The target was a helix-turn-helix domain protein from Desulfocurvibacter africanus.

Target sequence: MSAPTTKHQVVEHEGKTLYVLVPVEEYRELERLRAGEEPTYPHEVVERLTEGKSLVRAWREYRGLTQEDMATRLGITIPAYQRMEQPGRNLRLGTLKRLAKALEVRVDHLILDDDEDEDAA

Starting minibinder: MSEFELSGGLRGKLRDIYHQIRILYRNGRISKRLVEKMKKYVEEQLSKEKNKKAIEVLEKMIKLLNVMLKVVENPDPKYKEEAERLFEELKKLL

A model of the two together, with the target as the first chain:
Amino acid sequence: MSAPTTKHQVVEHEGKTLYVLVPVEEYRELERLRAGEEPTYPHEVVERLTEGKSLVRAWREYRGLTQEDMATRLGITIPAYQRMEQPGRNLRLGTLKRLAKALEVRVDHLILDDDEDEDAA
Amino acid sequence: MSEFELSGGLRGKLRDIYHQIRILYRNGRISKRLVEKMKKYVEEQLSKEKNKKAIEVLEKMIKLLNVMLKVVENPDPKYKEEAERLFEELKKLL
């Protein structure tokens, strides 16, 4: 975790701090640092990986979702989802983003390679 | 398909295993139990495998997993250095 070293202006309402004003360049740097952190995985997800399950399947099972639930969330057929969940699939980034949204995880929890130097947003 | 070539489907499955091992290695403190479980899984894949290149990759993965067990047990940085070297060698094969 990287904490800011500068004092920031705050916006208060009824004695409670609601917002902290952060210079845009400092905000962008915080986002880059957060995006560059190595993802961590729940023990239950890692255990499913040791059983040979794909990362997508491991996360789906961790979330308690059926393949039908995922297919519905993605707007595709169950067989189409089942193919995405197979081990060894080389999924395109756009598909990974949709999967991450449906699984309620960050994209970097599904990515196999080091793509942390992108400034995407 | 030649037993000396790594097909796209087989390469993809091996890349999945590589990534899973990297997750085990970097996911906070390395769990001895999970490393041993992954090693058993990789050994099972090796026992079924006939492709010579895949066998080479799987054997190197087992070597890596053994080094990871050393990392769990011994603070000497040479074990982490060896593990990182093996990760890079595997990445080049895949």
């Amino acid at each position: 975790m990287s904490a800011p070293t500068t004092k920031h202006q705050v916006v208060e309402h009824e004695g409670k701090t609601l917002y902290v004003l952060v210079p845009v360049e400092e905000y962008r740097e915080l986002e880059r640092l957060r995006a560059g952190e190595e993802p961590t995985y729940p023990h239950e997800v890692v255990e499913r990986l040791t059983e040979g399950k794909s990362l997508v399947r491991a996360w789906r099972e961790y979330r308690g979702l059926t393949q039908e639930d995922m297919a519905t969330r993605l707007g595709i057929t169950i067989p189409a989802y089942q193919r995405m969940e197979q081990p060894g699939r080389n999924l395109r980034l756009g598909t990974l983003k949709r999967l991450a949204k449906a699984l309620e995880v960050r994209v970097d929890h599904l990515i196999l390679d080091d793509d942390e130097d992108e400034d995407a947003a | 398909m030649s037993e000396f070539e790594l097909s796209g489907g087989l390469r993809g499955k091996l890349r999945d295993i590589y990534h899973q091992i990297r997750i085990l290695y970097r996911n906070g403190r390395i769990s001895k139990r999970l490393v041993e479980k992954m090693k058993k899984y990789v050994e099972e894949q090796l026992s079924k495998e006939k492709n010579k290149k895949a066998i080479e990759v799987l054997e190197k993965m087992i070597k890596l997993l053994n080094v990871m067990l050393k990392v769990v047990e011994n603070p000497d940085p040479k074990y982490k250095e060896e593990a990182e070297r093996l990760f890079e060698e595997l990445k080049k094969l895949l």

All structures and binding changes described here were predicted by computation, not observed in experiments.

## Round 1

Changing binder Leu24 to Thr, Asn27 to Leu and Lys91 to Leu was predicted to be very damaging. Leu24 and Lys91 had only grazed the target, whereas Asn27 lay against target Tyr41 and hydrogen-bonded to its backbone. A leucine side chain cannot make that bond, a possible reason why no reliable complex emerged.

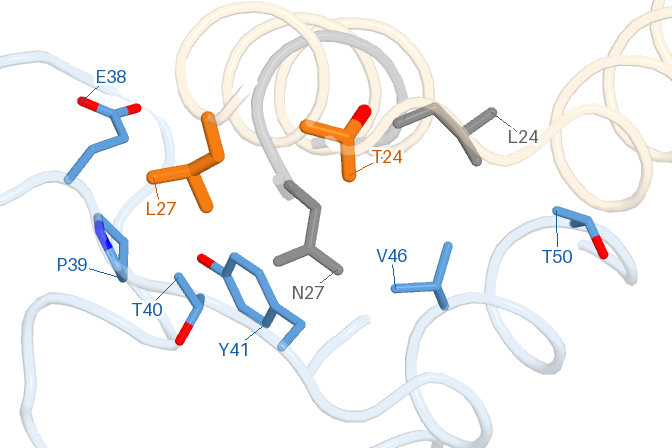
Asn27 to Leu and Leu24 to Thr overlaid on the earlier pose, with old side chains gray, new ones orange, and target residues, including Tyr41 and Val46, blue. Throughout, dashed lines are the polar contacts of just the one model drawn; some don't hold up in repeat predictions, and the text doesn't count them.

## Round 2

With Gly12 to Asp, Ile23 to Phe and Tyr41 to Phe, the binder was predicted to bind far more weakly. Ile23 had nestled against target Tyr41, Leu49 and Leu55. A phenyl ring may overfill that hydrophobic patch, though the variant could not be placed well enough to tell.

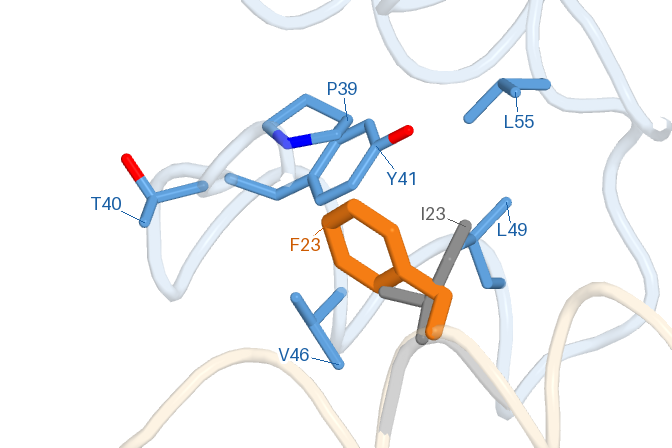
Ile23 to Phe on the earlier pose, beside target Tyr41, Leu49 and Leu55.

## Round 3

Binder mutations His19 to Val, Gln20 to Ile and Asn27 to Val were predicted to be severely damaging. The original side chains had hydrogen-bonded to the target backbone at Leu112, Lys53 and Tyr41, respectively. Their nonpolar replacements cannot, which probably contributed.

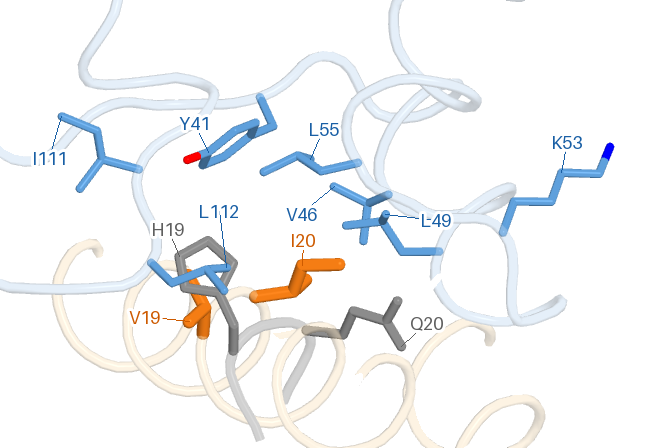
Gln20 to Ile and His19 to Val on the earlier pose, near target Leu49, Lys53 and Leu112.

## Round 4

Lys37 to Glu, in the binder's second helix, was predicted to be highly damaging. The lysine had formed salt bridges with target Glu47 and Glu51. No dependable pose remained, plausibly because those acids repelled the new carboxylate.

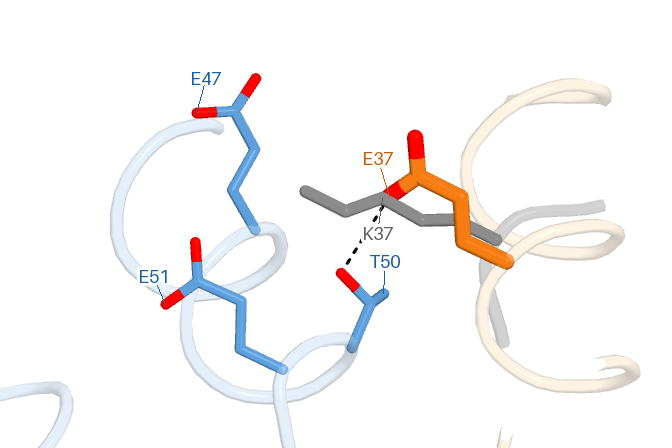
Lys37 to Glu beside target Glu47, Thr50 and Glu51.

## Round 5

A binder carrying His19 to Ile, Asn27 to Met and Tyr41 to His was predicted to bind much more weakly. It gave up two side chains that bonded to the target backbone and altered the ring resting on target Glu51 and Gly52. Their separate effects could not be untangled.

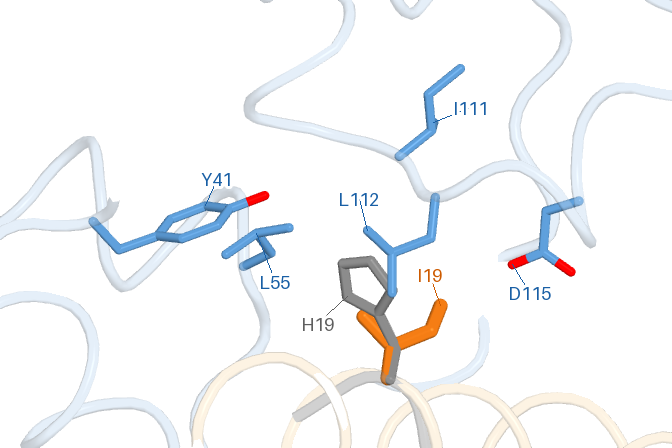
His19 to Ile near target Ile111, Leu112 and Asp115.

## Round 6

Together, Ile23 to Leu, Arg26 to Tyr and Asn27 to Phe in the binder were predicted to be very damaging. No trustworthy pose was found. Possible causes included a poorer fit against target Leu49 and Leu55, and losing both the salt bridge to target Glu38 and the hydrogen bond to target Tyr41.

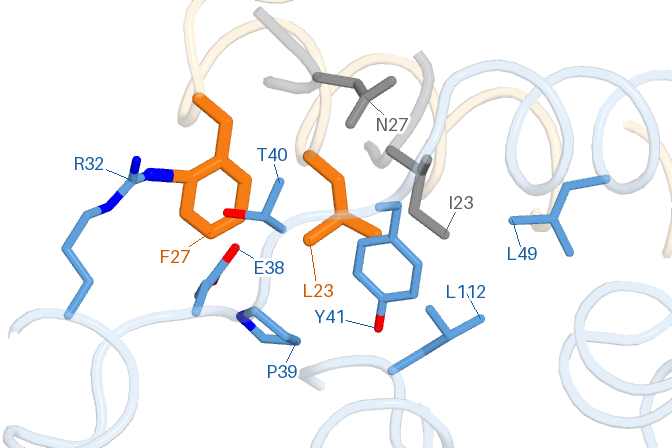
Ile23 to Leu and Asn27 to Phe with target Glu38, Tyr41 and Leu49.

## Round 7

Arg26 to Lys, in the binder's first helix, was predicted to be tolerated. Lysine lost arginine's packing against target Glu38 but kept the salt bridge, so either positive residue seemed adequate. With no clear gain, the mutation was not kept.

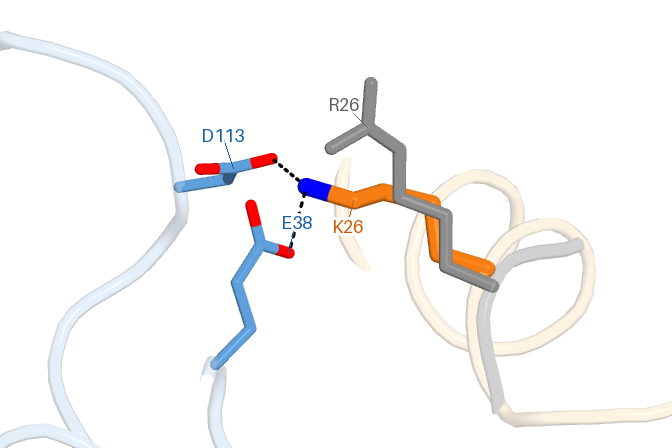
Arg26 to Lys with target Glu38 and Asp113.

## Round 8

After His19 to Ser, Gln20 to Leu and Leu34 to Gly, the binder was predicted to bind far more weakly. Leu34 had leaned on target His43, Glu47 and Thr50. Glycine offers no side chain for that and tends to destabilize helices, while the other mutations probably sacrificed hydrogen bonds to the target backbone.

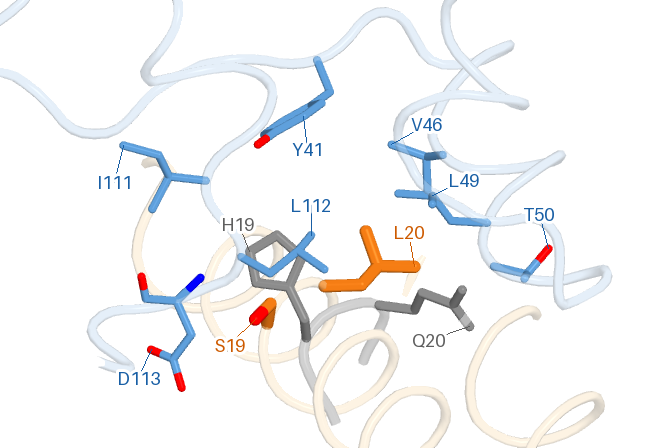
Gln20 to Leu and His19 to Ser near target Leu49 and Leu112.

## Round 9

Arg33 to Met, Leu34 to Thr and Met38 to Leu, all in the binder's second helix, were predicted to be severely damaging. Methionine could not reproduce Arg33's hydrogen bond to target His43 and salt bridge to target Glu47. Packing around target Thr50 may also have suffered, but the new arrangement was uncertain.

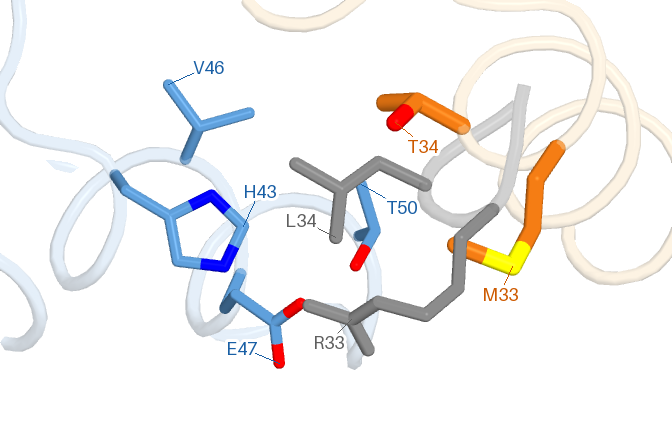
Leu34 to Thr and Arg33 to Met facing target His43, Glu47 and Thr50.

## Round 10

Replacing binder Gln20 with Trp was predicted to be highly damaging. Glutamine had touched target Leu49 and hydrogen-bonded to the backbone of target Lys53. The variant had no convincing pose, suggesting that an indole was too bulky here.

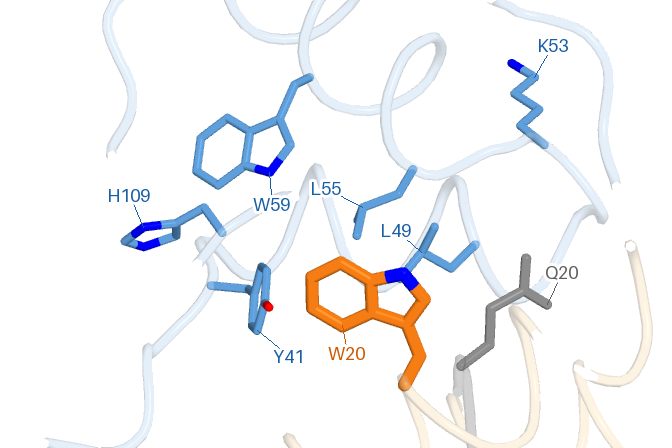
Gln20 to Trp on the earlier pose, near target Leu49, Lys53 and Leu55.

## Round 11

With Gln20 to Asn, the binder was predicted to bind more tightly. Asparagine kept the contact with target Leu49 and the hydrogen bond to Lys53, and added one to the Leu49 backbone. Being one methylene shorter apparently positioned the amide better. This became the best design so far.

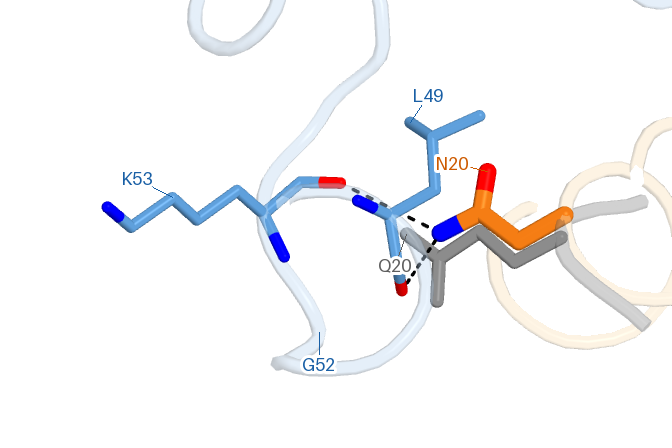
Gln20 to Asn beside target Leu49, Gly52 and Lys53.

## Round 12

Adding Arg29 to Tyr, Glu49 to Met and Val71 to Ile to the Asn20 binder was predicted to be neutral. Tyr29, in a loop, only brushed target Tyr41 and His43, and the other positions made no lasting target contact before or after. None was carried forward.

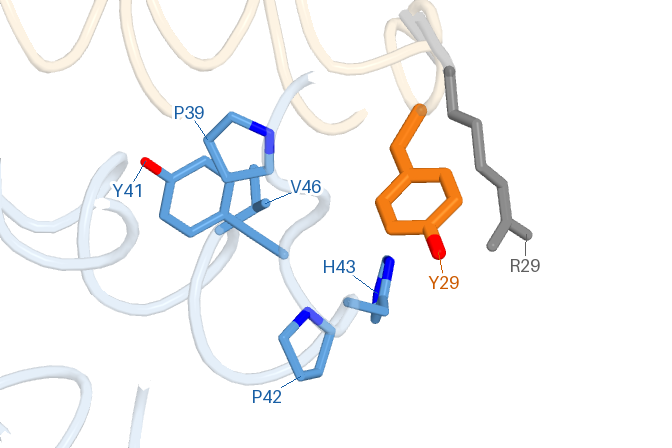
Arg29 to Tyr near target Tyr41 and His43.

## Round 13

Lys37 to Glu, now in the Asn20 binder, was predicted to be very damaging. Lysine had lain across target Glu47, Thr50 and Glu51, pairing with both acids. As in round 4, charge repulsion was the likely problem.

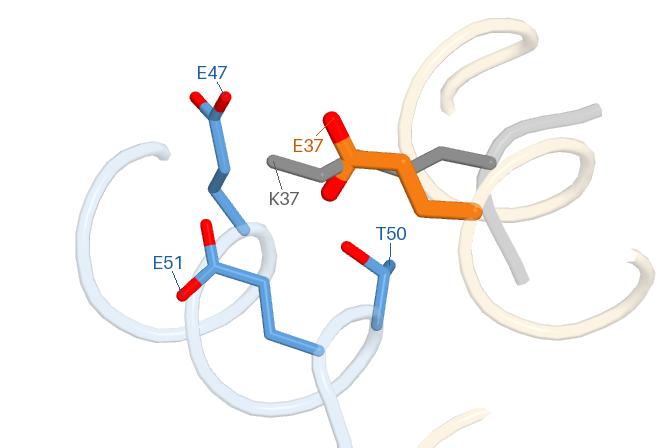
Lys37 to Glu on the earlier pose, with target Glu47, Thr50 and Glu51.

## Round 14

Tyr25 to Phe, in the binder's first helix, was predicted to be tolerated. Neither ring engaged the target consistently, so the hydroxyl appeared dispensable. The best design so far kept its tyrosine.

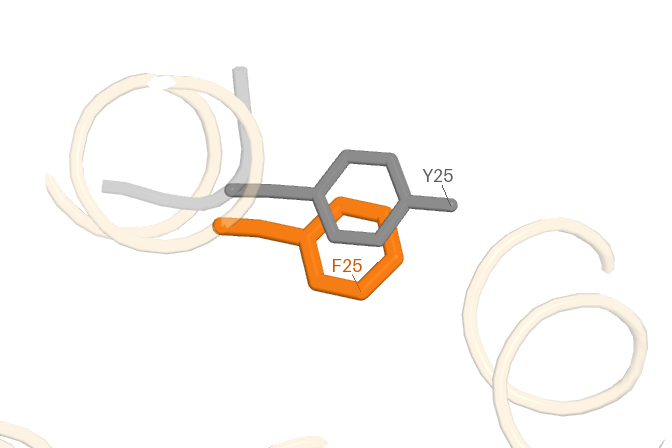
Tyr25 to Phe, with no target residue close enough to draw.

## Round 15

The binder with Tyr18 to Arg was predicted to bind much more weakly. Tyrosine had rested against target Asp114, whereas arginine hydrogen-bonded to the backbone of target Leu112, and the binder shifted.

New contacts included a salt bridge from binder Arg22 to target Glu38. However, binder Asn20 lost its packing against target Leu49, Asn27 its hydrogen bond to target Tyr41, and Arg33 its salt bridge to target Glu47. The losses seemingly outweighed the gains.

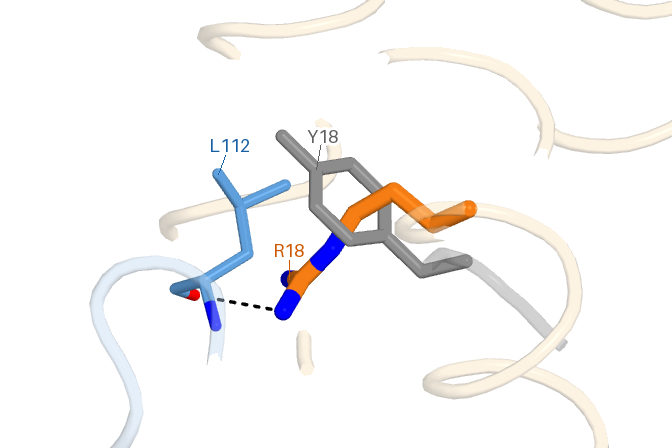
Tyr18 to Arg near target Leu112, with the old binder overlaid on the new pose.

## Round 16

Mutating binder Asn20 to Arg was predicted to be damaging. Arginine kept the hydrogen bonds to the target backbone at Leu49 and Lys53, but packed against Gly52 instead of Leu49. The binder moved, perhaps to accommodate the longer side chain. Despite new contacts through its residues 18, 19 and 22, its Asp16 and Asn27 lost their hydrogen bonds and Arg33 its salt bridge.

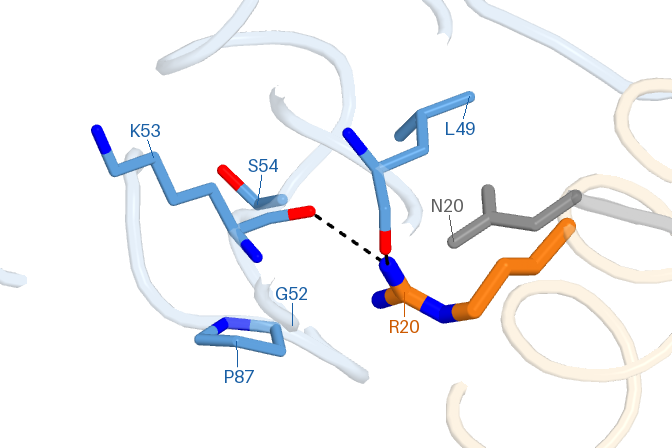
Asn20 to Arg beside target Leu49, Gly52 and Lys53.

## Round 17

Combining Asp16 to Asn, Arg29 to Tyr and Lys37 to Gln in the binder was predicted to be advantageous. Residue 16 stayed against target Pro87 but switched its hydrogen bond from the backbone of target Gly88 to that of Gly52. Gln37 traded the salt bridges with target Glu47 and Glu51 for a hydrogen bond to Thr50, while Tyr29 merely skimmed target Tyr41.

No single mutation could be credited, but a positive charge at binder position 37 was evidently optional here. All three joined Asn20 in the best design so far.

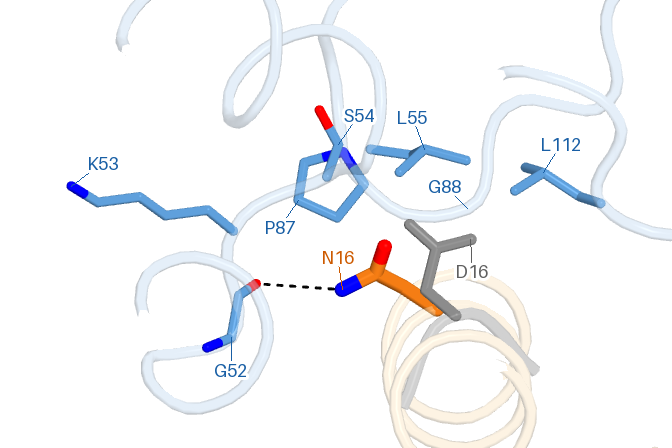
Asp16 to Asn with target Gly52, Pro87 and Gly88.

## Round 18

Glu44 to Lys, in the binder's second helix, was predicted to be neutral and was not kept. Neither residue held a contact with the target. Elsewhere, binder Arg26 lost its salt bridge to target Glu38, suggesting that this pairing mattered little.

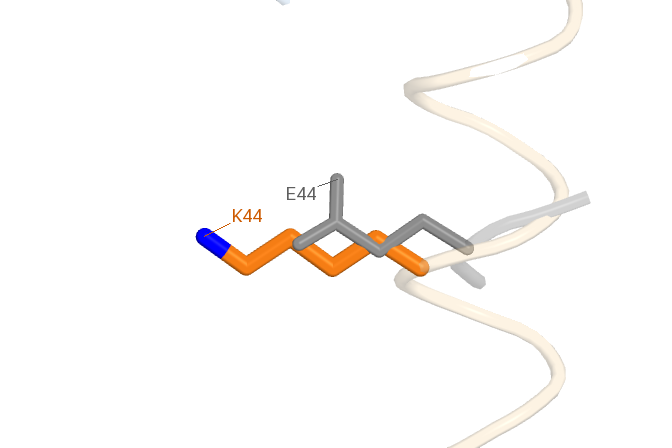
Glu44 to Lys, with no target residue near enough to show.

## Round 19

On the updated binder, Tyr18 to Arg was predicted to be tolerated, though it was not adopted. Unlike in round 15, neither side chain made a persistent target contact. The mutation's effect thus appeared to depend on the rest of the design.

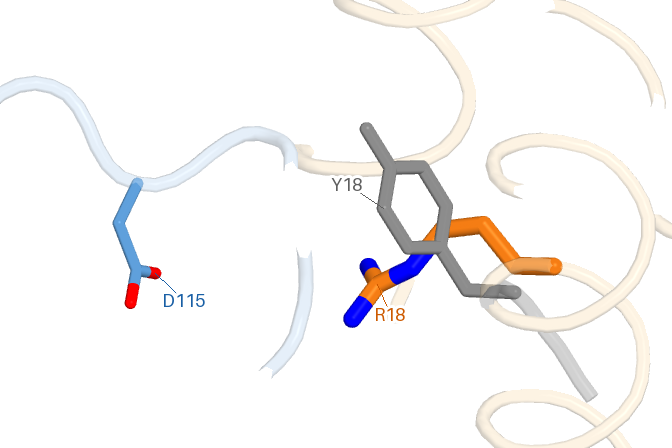
Tyr18 to Arg with target Asp115.

## What the predictions favored

The best design overall came from round 17. With Asp16 to Asn, Gln20 to Asn, Arg29 to Tyr and Lys37 to Gln, it was predicted to bind far more tightly than the start, through a confidently modelled interface.

Final sequence: MSEFELSGGLRGKLRNIYHNIRILYRNGYISKRLVEQMKKYVEEQLSKEKNKKAIEVLEKMIKLLNVMLKVVENPDPKYKEEAERLFEELKKLL

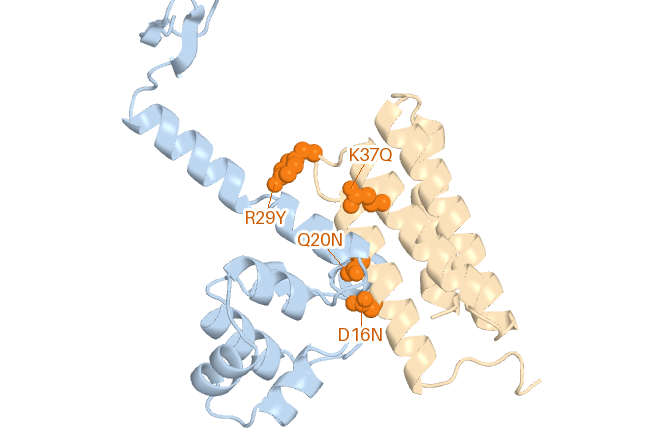
The final complex, with the target pale blue, the binder pale orange and the mutated side chains as orange spheres.

The predictions favored polar binder side chains that hydrogen-bond to the target's backbone: Asn16 to Gly52, His19 to Leu112, Asn20 to Leu49 and Lys53, and Asn27 to Tyr41. The evidence was clearest at position 20, where a short amide did best. The other three were only changed in combinations.

Packing came from binder Ile23 on target Tyr41, Leu49 and Leu55, binder Leu34 and Met38 around target Thr50, and binder Tyr41 on target Glu51 and Gly52. Positive residues met the target's acids, with binder Arg33 pairing with Glu47, Arg26 (or lysine) with Glu38, and Arg22 and Lys91 with Asp115. Binder position 37 accepted lysine or, alongside other mutations, glutamine.

The predictions disfavored glutamate at binder position 37, large side chains at 20, and combinations that replaced the polar residues at 19 or 27 with hydrophobic ones.